Mutating a nanobody against a D-alanyl carrier protein

Our starting design is a nanobody that rests its three CDR loops and part of its framework against a D-alanyl carrier protein from Paenibacillaceae. Every structure and every effect on binding here is computed, not measured.

The target: MEQRIIELIGELKKDPALADRLTPESSILKDSGMESLLITHFILRVEDEFGVEIDFDTFDLSHLDSIASFCGYIRQHLPETAESGR

The starting nanobody: QVQLQESGGGLVQPGGSLRLSCAASGYTDDEDVDNWVRQAPGEGREWVSGIDIEGGSAYYADSVKGRFTIARDNVKNTLYLLMDSLKSDDTAVYYCARLVIDEDGKILRMYWGQGTQVTVSS

Modelled complex:
């Protein structure tokens, strides 16, 4: 999961080499250069990729402190039989 | 609180044009980001375009680039989506969404409108 999120960030930034510099401890906002303009696009791509629905009314800013924190949030919202197809 | 209300949807033929509007009420912060998102029947939500309120920088999904234009009138507190060369694949409910960001660049909240239907059919 973390590696796929890292690759997705590189795709949105149009910078595939970024995936070589990011780690699960990297901040989505500070270390990846993910601009606020791209955040909505990123979140919706994550929903489609992992078949989750992110509730922005309960979404906490700490979920973006690191890629690992964000993946932890996604795992809490996965269907129990996580099937790709959304 | 921010309230968003879309309008301007309708039925058009392929190749046609529409202009969507999103009227916002409440305070607008210069760091906020406005977005258009669409959802076709049975599909997930697809990001269409975003615009930074302060800087006026705009960004588009590859599927709409060159056909759609996002714009904002800060005096009227209104977001627009100008859609040209419409295709059947553009049929969806279109939502405006505002990402509220504090002065430190942290995401505080996302607001959504109720949506406006766009149907492209011959």
């Amino acid at each position: 999961m973390e590696q796929r999120i890292i690759e997705l960030i590189g795709e949105l930034k149009k910078d595939p080499a970024l995936a070589d510099r990011l780690t699960p401890e990297s901040s989505i906002l500070k270390d990846s250069g993910m601009e606020s303009l791209l955040i909505t696009h990123f979140i919706l791509r994550v929903e489609d990729e992992f078949g989750v629905e992110i509730d922005f009314d309960t979404f906490d800013l700490s979920h973006l402190d690191s890629i690992a924190s964000f993946c932890g949030y996604i795992r809490q919202h996965l269907p129990e039989t996580a099937e790709s197809g959304r | 609180q921010v309230q968003l209300q879309e309008s301007g949807g309708g039925l058009v033929q392929p190749g046609g044009s529409l202009r969507l509007s999103c009227a916002a009420s409440g305070y607008t912060d210069d760091e906020d980001v406005d977005n258009w998102v669409r959802q076709a029947p049975g599909e997930g939500r697809e990001w269409v375009s975003g615009i930074d309120i302060e800087g006026g920088s705009a960004y588009y999904a590859d599927s709409v680039k060159g056909r759609f234009t996002i714009a904002r009138d800060n005096v009227k507190n209104t977001l627009y989506l100008l859609m040209d060369s419409l295709k059947s694949d553009d049929t969806a409910v279109y939502y405006c969404a505002r990402l509220v960001i504090d002065e430190d660049g942290k995401i505080l909240r996302m607001y959504w409108g109720q949506g406006t239907q766009v149907t492209v059919s011959s």

Numbering runs sequentially along each chain, following no antibody scheme. The nanobody's V33, N35, V37, W47, Y59 and L99 line a target helix from S36 to L44, and its R45 forms a salt bridge with target E47. CDR3 reaches across to target F56, D57 and L61. Each mutant is compared with the parent, the best design so far.

What happens with N35R/D52L/S57I? It is predicted to weaken binding. In the parent, N35 hydrogen-bonds to target T40, while D52 and S57 graze target L37. The mutant cannot be placed reliably, so its contacts offer no explanation.

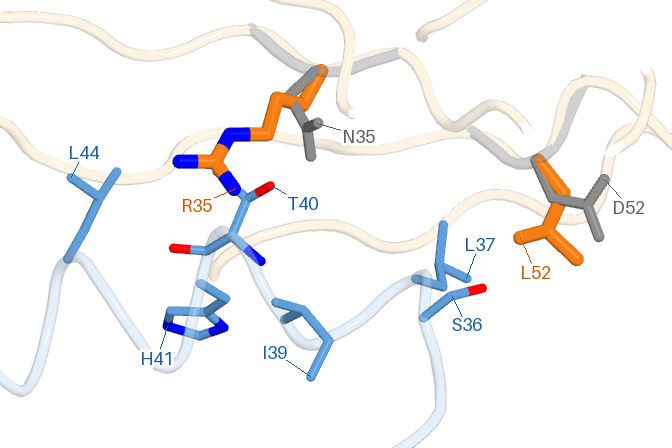
N35R and D52L laid onto the parent's pose near target L37 and T40, with old side chains gray, new ones orange and target residues blue. Each close-up shows one of several predicted models, with close polar atoms joined by dashes; the text goes by what most predictions agree on, which may be fewer bonds.

Does L108I in CDR3 matter? Predicted binding hardly moves. Shifting the side chain's branch trades a glancing contact with target L61 for equally faint ones with F56 and F59.

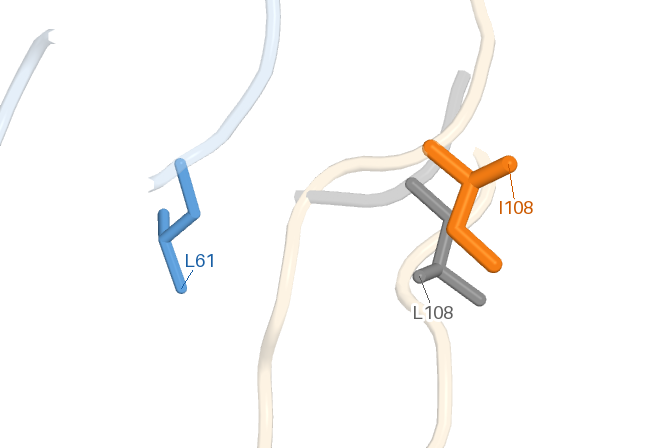
L108I beside target L61.

What about D52L alone? It is predicted to strengthen binding and becomes the parent. Leucine settles against target L37, which aspartate only brushed, and that greasy neighbor probably prefers an uncharged partner. CDR3 also gains contacts with target L61, including a backbone hydrogen bond from K106.

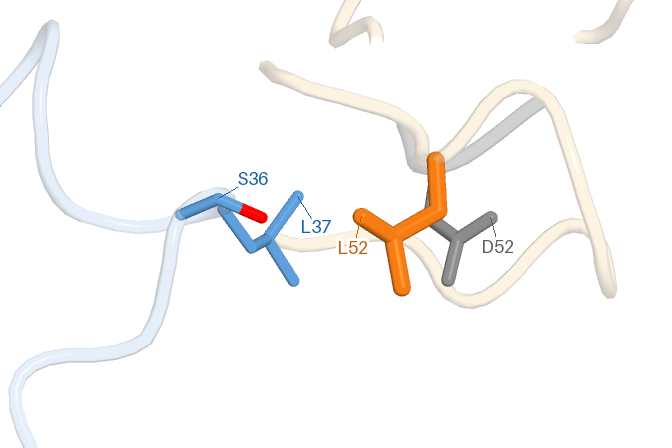
D52L beside target S36 and L37.

How does D102W/R109K fare? The calculation is indifferent. Aspartate skimmed target L61 and tryptophan finds no lasting partner, while lysine preserves arginine's salt bridge to target D57.

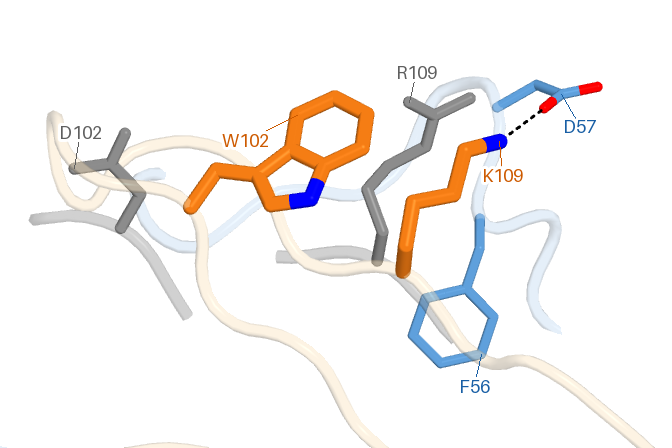
D102W/R109K with target F56 and D57.

And two lysines, S57K/L99K? They are predicted to destabilize the complex. K57 forms a salt bridge with target E35, and K99 adds a hydrogen bond to target S36 while still touching I39. However, the nanobody's I101 leaves target S36, and its K106 loses a salt bridge to target D65. Placing a charge against nonpolar I39 may also be costly.

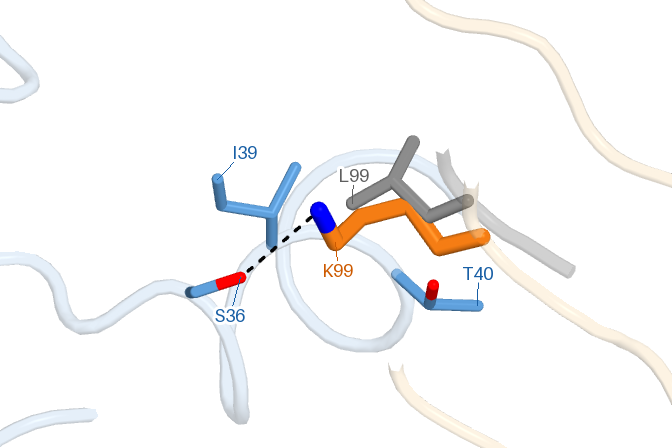
L99K among target S36, I39 and T40.

What does R109K do by itself? It leaves predicted binding about the same. The positive charge still pairs with target D57, and an added hydrogen bond to the target's F56 backbone brings no clear benefit.

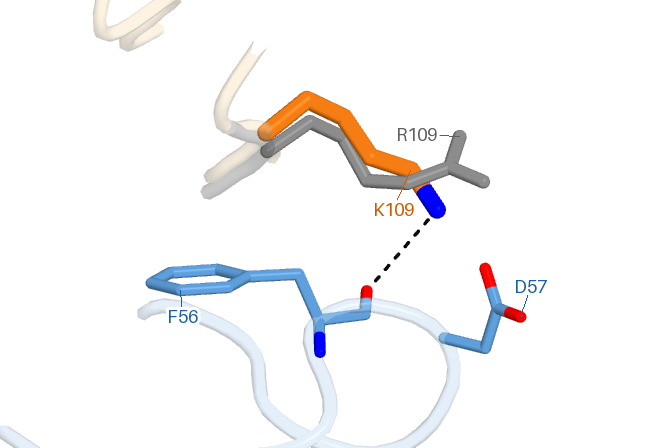
R109K beside target F56 and D57.

Where does L108I/M110D take us? It is neither favored nor disfavored by the calculation. In this parent, L108 lies against target F56, F59, D60 and L61, and isoleucine adds I39. Aspartate at 110 keeps methionine's contact with target F56 but loses T40, so gain and loss may cancel.

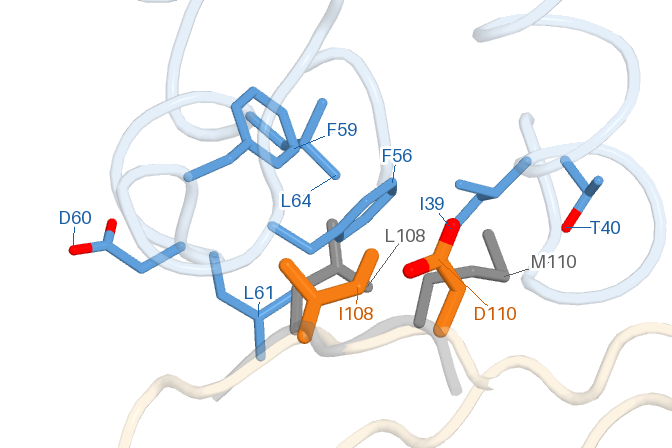
L108I/M110D with target I39, T40, F56 and L61.

Suppose we try Y59W/L108Y? The pair is predicted to diminish binding. Tryptophan covers target L37 and L38 just as tyrosine did. Y108 gives up target F56, F59 and D60 for I39 and L64, and the nanobody's I101 and E103 come off target L61. Perhaps the ring crowds the loop.

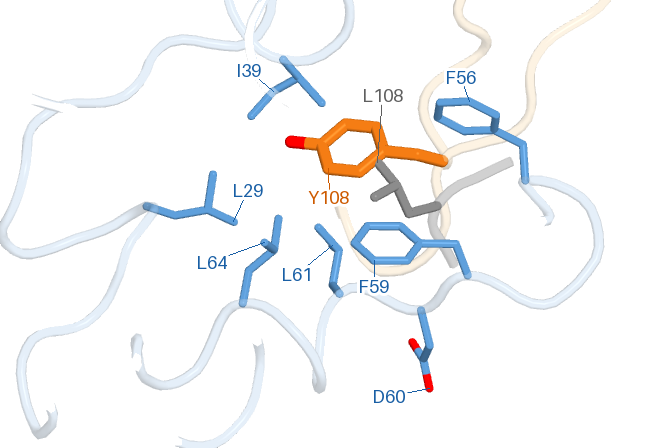
L108Y among target I39, F59, L61 and L64.

What do you expect from I51F/L99T/L108W? The calculation disfavors it. Position 51 stays marginal, T99 swaps packing against target I39 for a hydrogen bond to T40, and W108 gains target I39 but drops D60. The nanobody's N35 loses its own bond to T40, which suggests competition, though no single mutation can be blamed.

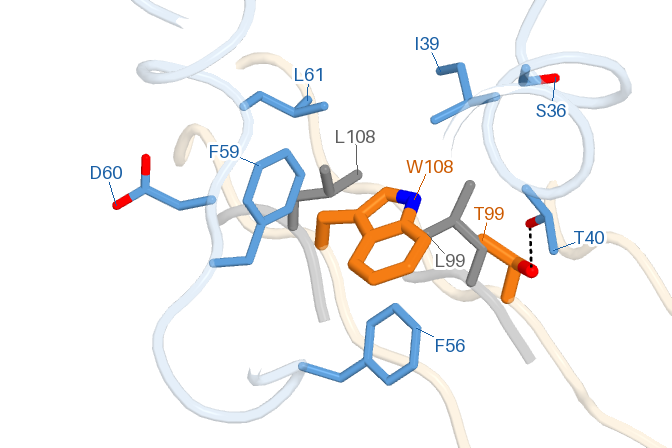
L99T and L108W with target I39, T40, F56 and F59.

And L108I/M110L? This is predicted to stabilize the complex, and both mutations carry forward. I108 holds target F59, D60 and L61, L110 keeps methionine's contacts with target T40 and F56, and framework W112 now meets target L44. The earlier L108I/M110D differs only at 110, so leucine outdoes aspartate here, plausibly because it is nonpolar and spans both partners.

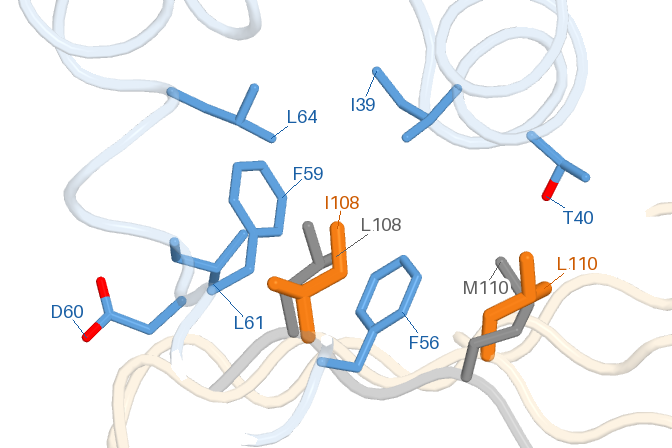
L108I/M110L with target T40, F56, F59 and L61.

What if we revisit CDR2 with L52H? Predicted binding holds level, and leucine stays. Histidine replaces packing against target L37 with a hydrogen bond to S36. The earlier gain may therefore owe more to removing aspartate than to leucine itself.

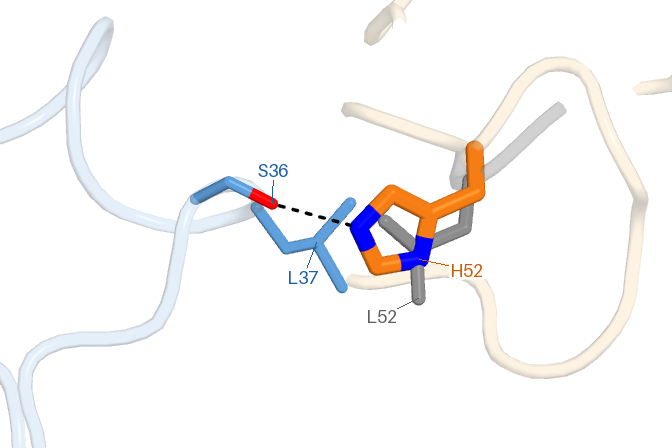
L52H beside target S36 and L37.

How about D102I/I108S/R109M? It is predicted to weaken binding sharply. Small, polar serine loses target F59 and D60, methionine loses arginine's hydrogen bond to the target's F56 backbone, and I102 has no steady partner. The bond from the nanobody's K106 to target L61 goes too, suggesting that CDR3 loosens broadly.

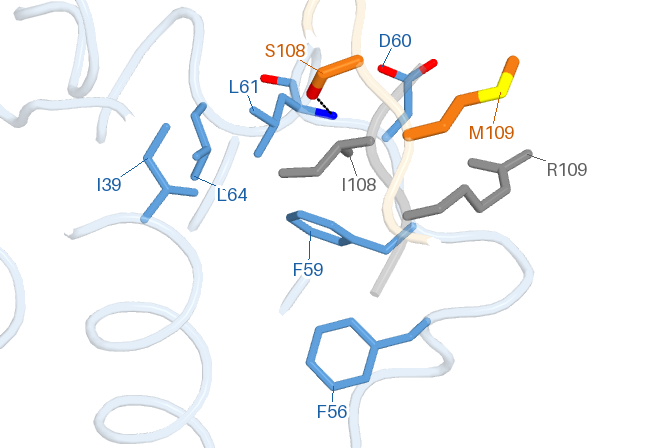
I108S and R109M with target F56, F59, D60 and L61.

What comes of Y59L/E103Y/R109K? The trio is predicted to boost binding and becomes the parent. L59 still covers target L37 and L38, Y103 still meets target L61, and K109 keeps the bond to the target's F56 backbone. These similar contacts leave the gain unexplained, although leucine and tyrosine may suit the target's leucines better than their more polar predecessors did.

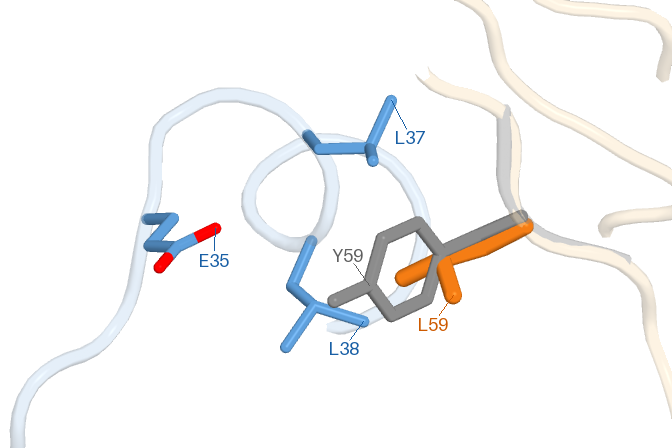
Y59L near target E35, L37 and L38.

Now, what of V33M/L99R/K106W? It is strongly disfavored by the calculation. M33 loses target S36, while W106 keeps its backbone bond and adds packing on target L61, S62 and D65. R99 leaves target I39 to hydrogen-bond with S36 and T40, and the nanobody's N35 loses T40 entirely. Arginine may be displacing an established contact.

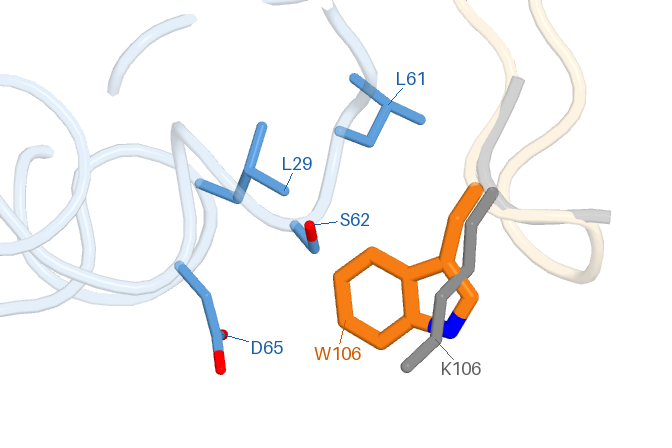
K106W near target L61, S62 and D65.

Does L99I/Y103V/K109R change things? It is predicted to diminish binding. I99 keeps target I39 and adds T40, which the nanobody's L110 loses. R109 adds packing on target F56, but valine, much shorter than tyrosine, scarcely reaches target L61. The lost packing may outweigh the new.

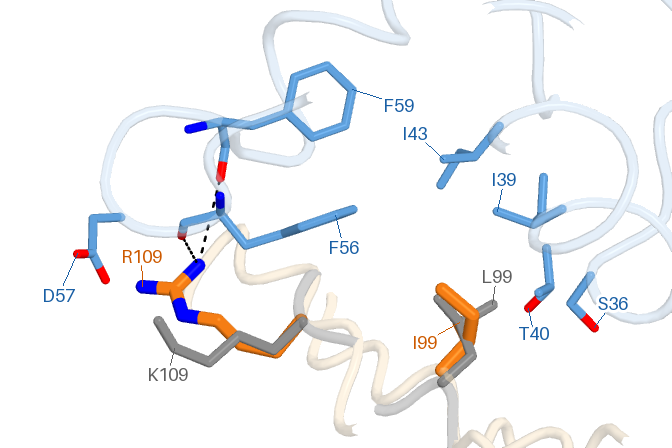
L99I and K109R with target I39, T40 and F56.

What would D102F/I108T do? The complex is predicted to be greatly destabilized. F102 finds no stable contact, and threonine loses target F59 and D60, as serine did. The nanobody's K106 and K109 both lose their hydrogen bonds to the target backbone. A small polar residue at 108 again accompanies a loosened loop, suggesting that this position anchors it.

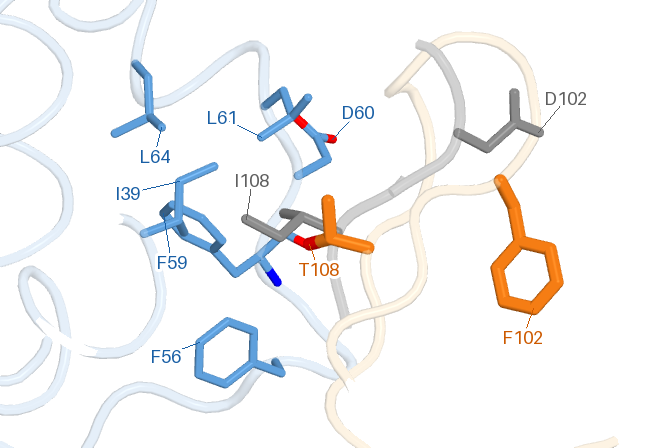
D102F/I108T with target F56, F59, D60 and L61.

And A58T/K106G? The calculation sees little difference, so the parent stands. Position 58 still only skims target L37, though the nanobody's L59 slips off that residue. Glycine retains the bond to target L61, which runs between backbones and needs no side chain.

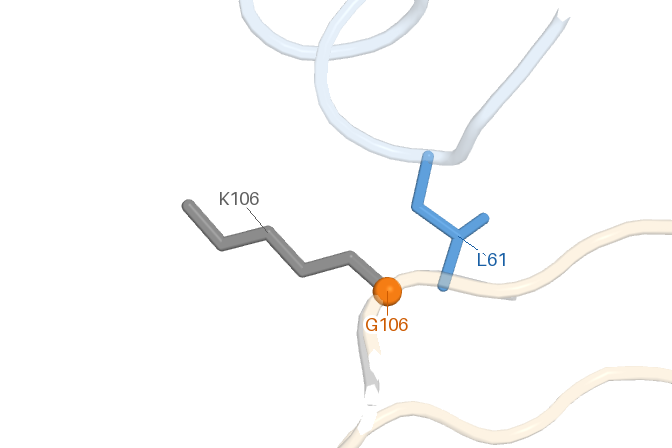
K106G beside target L61.

The best design overall thus carries D52L/Y59L/E103Y/L108I/R109K/M110L. It is predicted to bind far better than the starting nanobody, with moderate confidence in the modelled interface.

Its sequence: QVQLQESGGGLVQPGGSLRLSCAASGYTDDEDVDNWVRQAPGEGREWVSGILIEGGSALYADSVKGRFTIARDNVKNTLYLLMDSLKSDDTAVYYCARLVIDYDGKIIKLYWGQGTQVTVSS

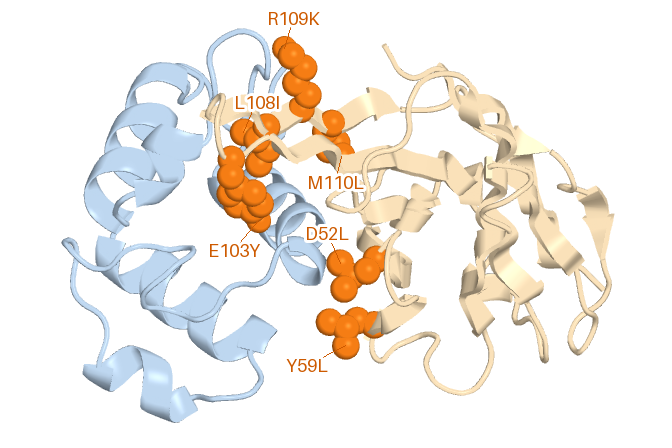
The final complex, with the target pale blue, the nanobody pale orange and the mutated side chains as orange spheres.

So what does this target want? Along its helix, the predictions favor uncharged nanobody residues: leucine or histidine at 52, leucine at 59 over target L37 and L38, and leucine at 99 against target I39, with the nanobody's N35 free to bond to target T40. Framework V37, R45, W47 and W112 cover the helix farther along. In CDR3, they favor a medium-sized aliphatic residue at 108, leucine at 110 and, as part of a set, tyrosine at 103 against target L61. Hydrogen bonds to the target backbone come from the main chain at 106 and from lysine or arginine at 109.

The predictions disfavor every mutant that replaces L99 or puts an aromatic at 108, and strongly disfavor those with a small polar residue at 108, although all of these carry other mutations too. They give no reason to add hydrophobic bulk at 102, or to accept new polar contacts at the expense of existing packing.